Client: How does a binder grip a surface where greasy side chains lie among acidic ones that prefer to stay in water? That is the problem at this site on nitrogen regulation protein NR(II), from Pseudomonadota.

The target sequence is: MATGSLPDAGQILNALINSILLVDNDLVIHYANPAAQQLLAQSSRKLFGTPLPELTGYFSLNIEVMRESLEAGQGFTDSEVTLVVDGRAHIMSLTAQRLPDGLILMEMAPMDNQRRLSQEQLQHAQQVAARDLVSRPGP

My starting minibinder, 75 residues long, is: MKKIETYEIVLEARNATKKEARALKFRFYNASKDLVKELGITSEDFLTGIVKVEKKKYEKGGDLRLEFTLNREVN

Predicted complex (target, then binder):
């Protein structure tokens, strides 16, 4: 009798909050998970075969630097890219790495939300530390 | 009175083929990135609306208009 099975890769990719794309060297899209489709405001049918920058009004990614890093066998990271889709700005953290089949795996995460949450966590920790000092007379 | 600097990039094509429209988008994309670098524009400027980027297609045909607009106070 089998215990439960793990979800397949497609189920996992569909559940991710971060935008996942597979692109080729010309940034033509081969795959986009639901989060990426929402970010780019297009269904997968309209995305396939389209270069990623064409779907944006602005995209700060330095494509040449990314290509150079990937050709050197390294991953690429840009912690702050700006992306405009349908007149709305998104600040994202972007990573890219080349897969064995030659496609580029690109991941984008919302940076403004992560930055805000980190600032709130820092402020909370400072408030807790201040309470601890008042509650512990001494050294 | 406040002093306002305005910068615009406006590229427009009429009856453009798909290839011509793609070329126009890449010219706009590169020009926008150059201006952002030259003027020290930040990601915050996009979020606050100091920088606006618009893409307008006319209802039928191959017409395309791309606008990058920046309005900011100067000291």
């Amino acid at each position: 009798m089998a215990t439960g099975s793990l979800p397949d890769a497609g189920q996992i990719l569909n559940a991710l909050i971060n935008s996942i794309l597979l692109v080729d060297n010309d940034l033509v899209i081969h795959y986009a998970n639901p989060a990426a489709q929402q970010l780019l405001a297009q269904s997968s049918r309209k995305l396939f075969g389209t270069p990623l920058p064409e779907l944006t009004g602005y995209f700060s990614l330095n494509i040449e630097v990314m290509r150079e890093s990937l050709e050197a066998g390294q991953g690429f990271t840009d912690s702050e890219v700006t992306l405009v889709v349908d007149g709305r700005a998104h600040i994202m953290s972007l990573t890219a790495q080349r897969l064995p089949d030659g496609l580029i795996l690109m991941e984008m995460a919302p940076m403004d939300n992560q930055r805000r949450l980190s600032q709130e966590q820092l402020q909370h920790a400072q408030q807790v530390a201040a309470r601890d000092l008042v509650s512990r007379p001494g050294p | 009175m406040k002093k306002i600097e305005t910068y615009e990039i406006v590229l427009e094509a009429r009856n453009a083929t798909k290839k011509e429209a793609r070329a126009l988008k890449f010219r706009f994309y590169n020009a926008s990135k150059d201006l952002v670098k030259e003027l020290g524009i930040t990601s915050e400027d996009f979020l606050t609306g100091i920088v606006k980027v618009e893409k307008k297609k006319y209802e039928k045909g191959g017409d395309l208009r791309l606008e990058f607009t920046l309005n900011r106070e100067v000291n």

Consultant: Its first two helices and a strand face the target. The structures are modeled, so read every effect on binding as a prediction rather than a measurement. Each step is compared with the working design, the best so far.

Client: Does the binder replacement S32T make binding tighter or looser?

Consultant: Neither; predicted binding is about the same. Serine and threonine at this first-helix position both rest against target Y58. The pose shifts, but the extra methyl finds no new partner, and S32 stays.

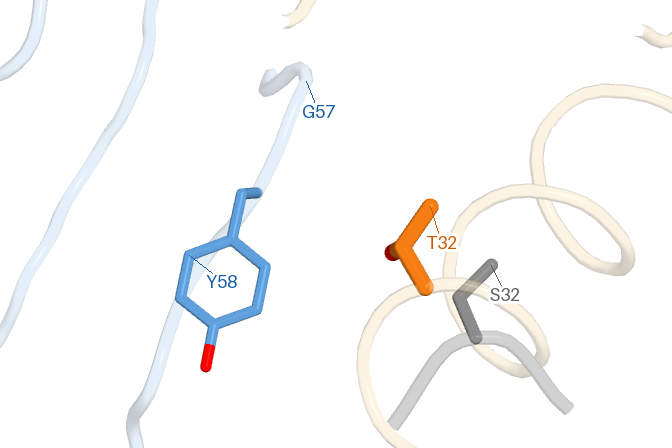
Binder S32T beside target G57 and Y58, with the old side chain gray, the new one orange and target residues blue. Throughout, dashed lines are the polar contacts of just the one model drawn; a bond that most other predictions lack is treated as absent in the text.

Client: Should I prioritize Y29F?

Consultant: There is no particular reason to; modeled binding holds level. Either ring reaches from the first helix to target P53, F59 and I63. Phenylalanine loses the hydrogen bond to the target's F59 backbone, suggesting the ring matters more than the hydroxyl. Y29 stays.

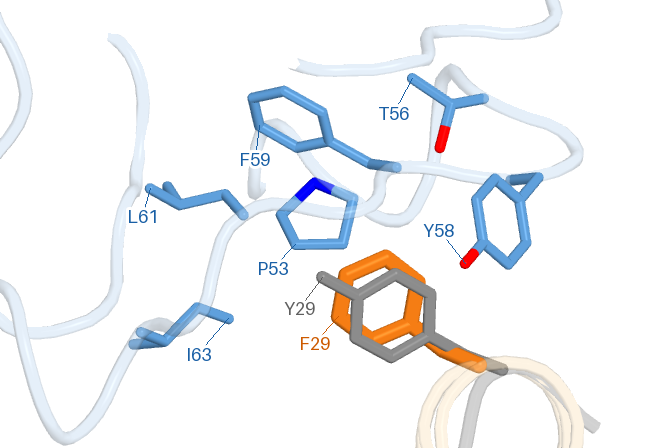
Binder Y29F with target P53, F59 and I63.

Client: Does V36E hurt or help?

Consultant: It hurts predicted binding badly. Valine, in the first helix, touches target Y58, whereas the glutamate variant cannot be placed reliably. Burying a charge against that ring is probably costly.

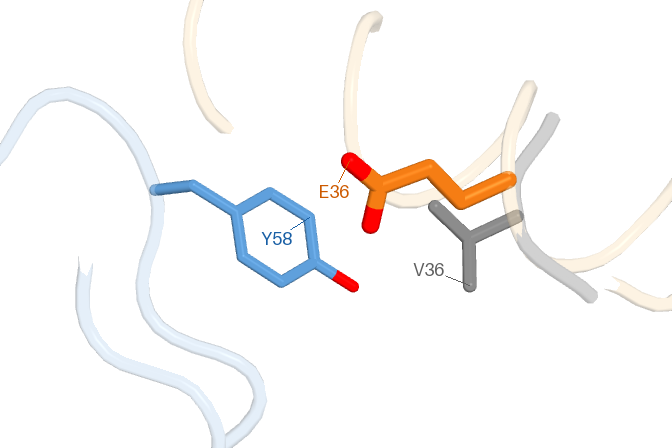
Binder V36E, laid onto the earlier pose, beside target Y58.

Client: Could F26D boost affinity?

Consultant: No, it is expected to stay level. Neither phenylalanine nor aspartate keeps a steady hold on the target from this first-helix position, so there seems little to lose. The working design is unchanged.

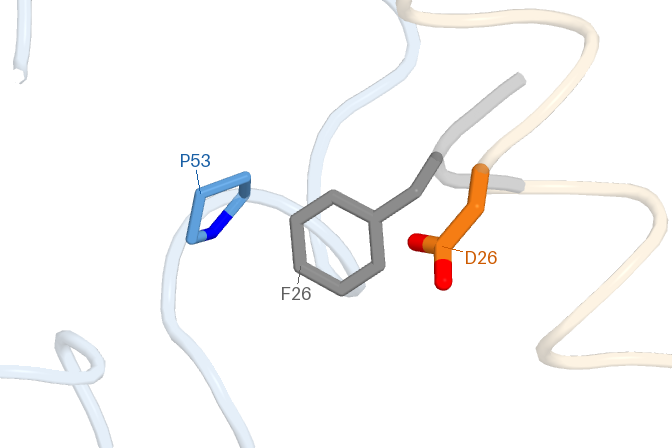
Binder F26D near target P53.

Client: In which direction does F26W push binding?

Consultant: Upward, in the prediction. Where phenylalanine has no lasting contact, tryptophan lies against target P51, P53 and E54 and hydrogen-bonds to E54. Its larger ring probably bridges the gap, and it brings an NH donor. F26W joins the working design.

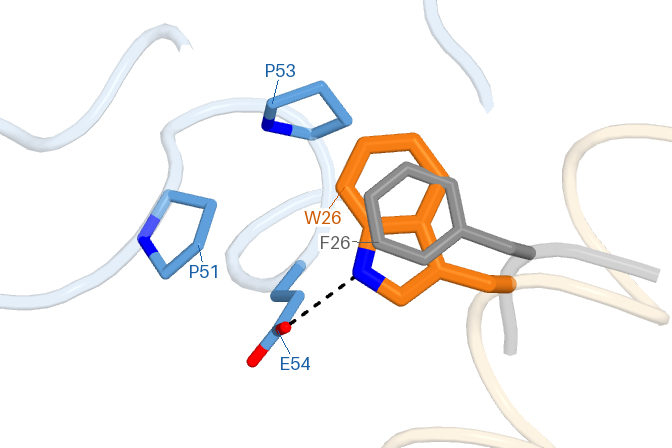
Binder F26W with target P51, P53 and E54.

Client: I'm deciding whether to order V36L. Is it better or worse?

Consultant: Far worse; computed binding drops sharply. Leucine still meets target Y58, but the pose shifts. Binder R22 moves its salt bridge from target E54 to target D26, binder K25 pairs with E54 instead, and binder W26 loses its hydrogen bond. The longer side chain may not fit, despite being nonpolar.

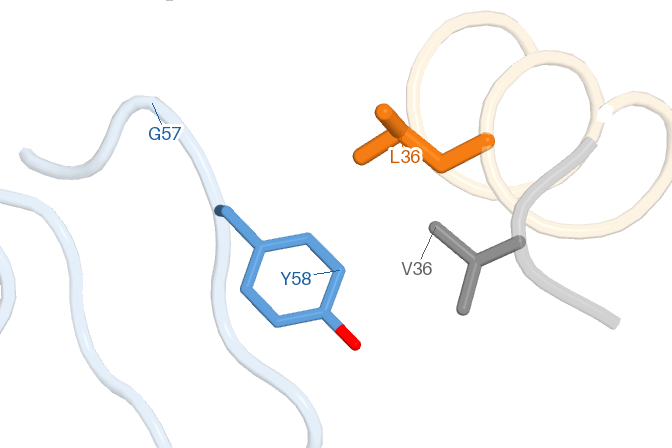
Binder V36L beside target G57 and Y58.

Client: With W26 in place, does V36E bind more tightly or more loosely?

Consultant: Much more loosely, by prediction. Valine's contact with target Y58 again gives way to an uncertain placement, so the tryptophan does not rescue this replacement.

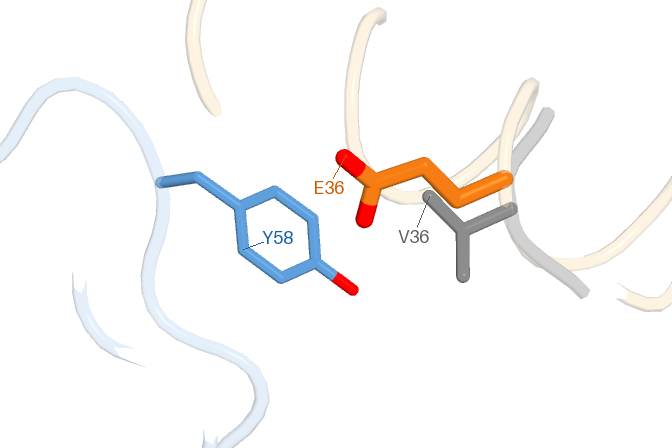
Binder V36E, overlaid on the working design's pose, near target Y58.

Client: Does K33E deserve priority?

Consultant: No, predicted binding falls steeply. Lysine, in the first helix, lies along target Y58 and S60 and hydrogen-bonds to the L61 backbone. With glutamate, no dependable pose emerges. Its negative charge may be unwelcome at this acidic site.

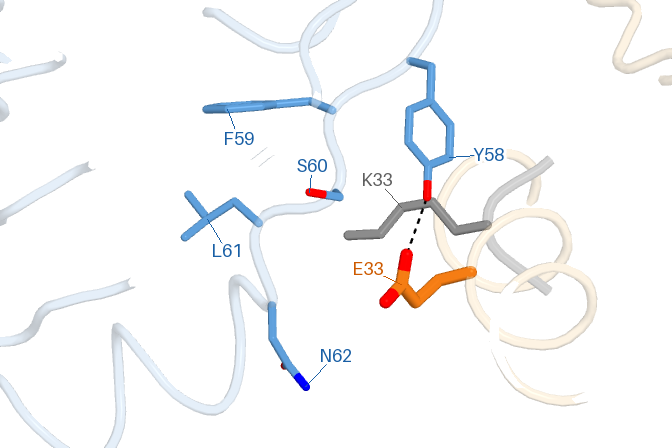
Binder K33E with target Y58, S60 and L61.

Client: Say whether S43H hurts or helps.

Consultant: It hurts modeled binding. Serine, in the second helix, hydrogen-bonds to target E80 and touches I91. Histidine bonds to the target's E80 backbone and T82 and adds contact with V81, but the binder shifts and its W26 lets go of target E54. The local gains may not repay that disturbance.

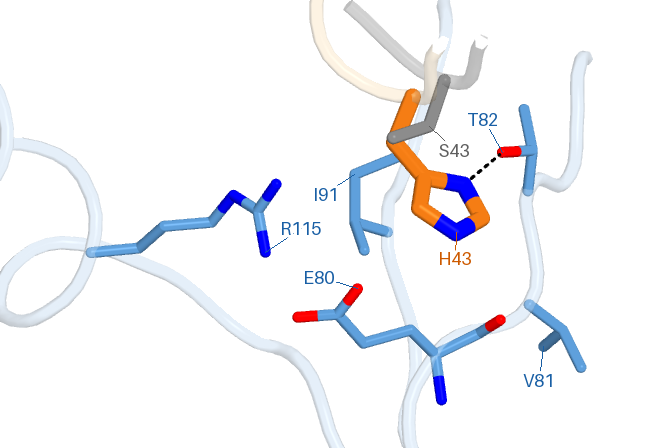
Binder S43H with target E80, V81, T82 and I91.

Client: Could V36Y strengthen binding?

Consultant: No, it is expected to weaken it greatly. Valine's fit against target Y58 is replaced by no convincing arrangement at all. Together with glutamate and leucine, this suggests a cramped spot suited to a compact nonpolar side chain.

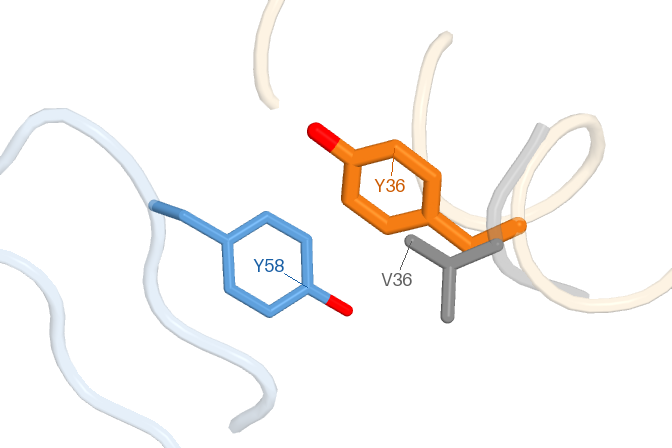
Binder V36Y, laid onto the earlier pose, beside target Y58.

Client: Which way does K55E move binding?

Consultant: Nowhere much, as modeled. Lysine, on the second strand, only grazes target E54, L55 and T56, and glutamate makes no lasting contact. The pose shifts, but this position seems peripheral. K55 stays.

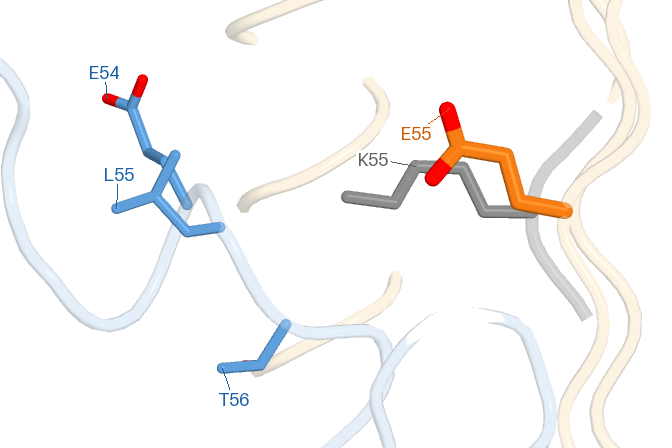
Binder K55E near target E54, L55 and T56.

Client: Would S43T be a better or worse order than the working design?

Consultant: Worse; predicted binding drops. Threonine keeps serine's hydrogen bond to target E80 and its contact with I91, so the local contacts don't explain the result. Elsewhere, binder L47 loses target A89, while binder R22 and K25 gain contacts. As with histidine, added bulk may be the trouble.

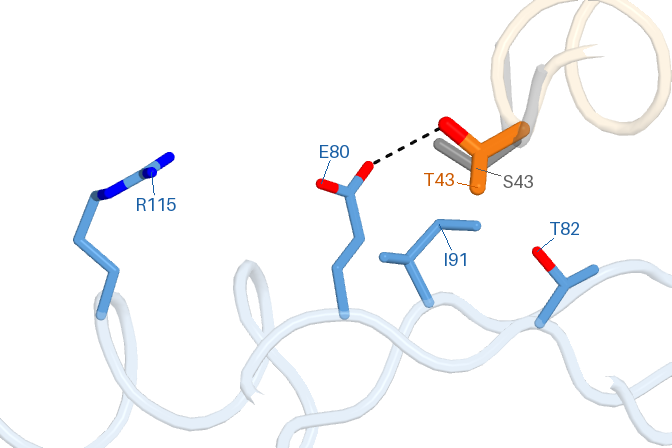
Binder S43T with target E80, T82 and I91.

Client: Does F46W bind more tightly or more loosely?

Consultant: Far more tightly, in the prediction. Phenylalanine, in the second helix, covers target Y58, T82 and V84. Tryptophan keeps these and extends to A89 and I91, probably burying more nonpolar surface. As the pose shifts, binder K25 takes over the salt bridge to target E54 from binder R22, and binder W26 loses its hydrogen bond but reaches target D26. F46W joins the working design.

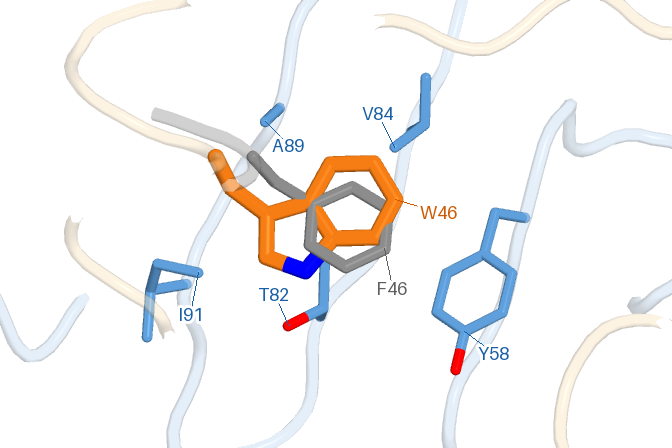
Binder F46W with target Y58, T82, V84, A89 and I91.

Client: Should I put L47A high on my list?

Consultant: No, computed binding falls a long way. Leucine, in the second helix, leans on target I91, and alanine appears too short to reach. The pose shifts, with binder R22 and W26 regaining their bonds to target E54 as binder K25 loses its own. That exchange apparently cannot replace the nonpolar contact.

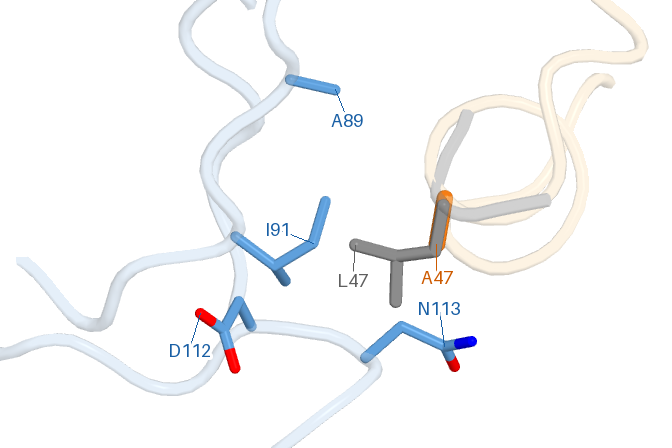
Binder L47A near target A89 and I91.

Client: Does K33L help or hurt?

Consultant: Neither, by prediction. Leucine keeps the contacts with target Y58 and S60 but loses the L61 backbone bond, while binder Y29 gains one to the target's F59 backbone. Set beside K33E, this suggests that lysine's hydrocarbon stretch matters more than its positive charge. K33 stays.

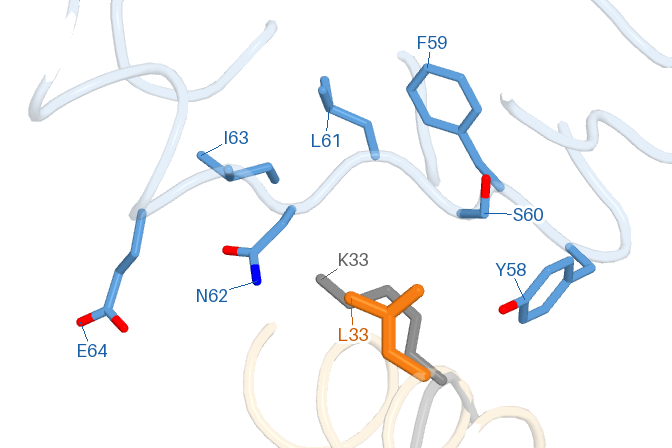
Binder K33L with target Y58, S60 and L61.

Client: Could R22L raise affinity?

Consultant: No, it is expected to remain about level. In the working design this first-helix arginine only brushes target D26, and leucine finds no steady partner. With binder K25 now paired to target E54, arginine seems dispensable, but the replacement is not adopted.

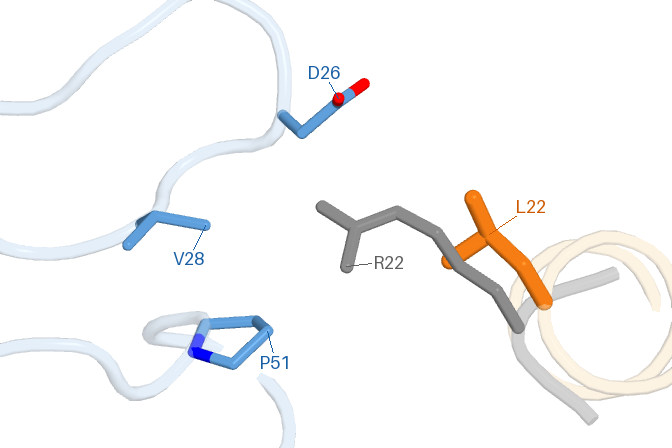
Binder R22L near target D26, V28 and P51.

Client: Which design comes out best overall?

Consultant: The one carrying F26W and F46W. It is predicted to bind far better than the start, and its interface is modeled with confidence.

Its sequence is: MKKIETYEIVLEARNATKKEARALKWRFYNASKDLVKELGITSEDWLTGIVKVEKKKYEKGGDLRLEFTLNREVN

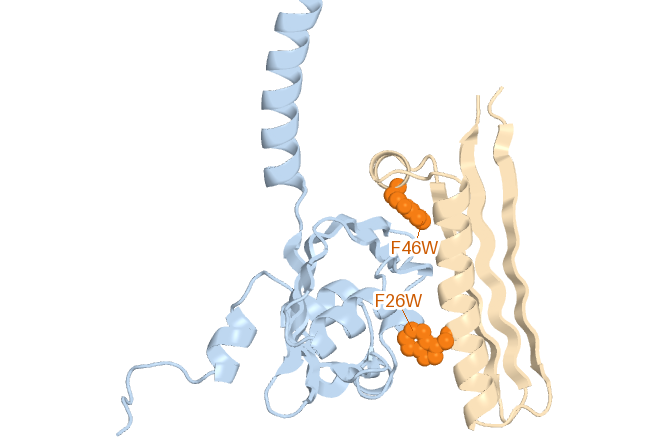
The final complex, with the target pale blue, the binder pale orange and the F26W and F46W side chains as orange spheres.

Client: So what does this target want from a binder?

Consultant: The predictions favor large rings where there is surface to reach: binder W46 across target Y58, T82, V84, A89 and I91, and binder W26 against target D26, L27, P53 and I63. They also favor leucine at binder position 47 against target I91, compact valine at 36 against target Y58, and small serine at 43, hydrogen-bonded to target E80.

Elsewhere on the binder, they accept tyrosine or phenylalanine at 29, serine or threonine at 32, and lysine or leucine at 33, and are indifferent to the replacements tried at 22 and 55. They argue against negative charge at 33 or 36, extra bulk at 36 or 43, and trimming 47 to alanine.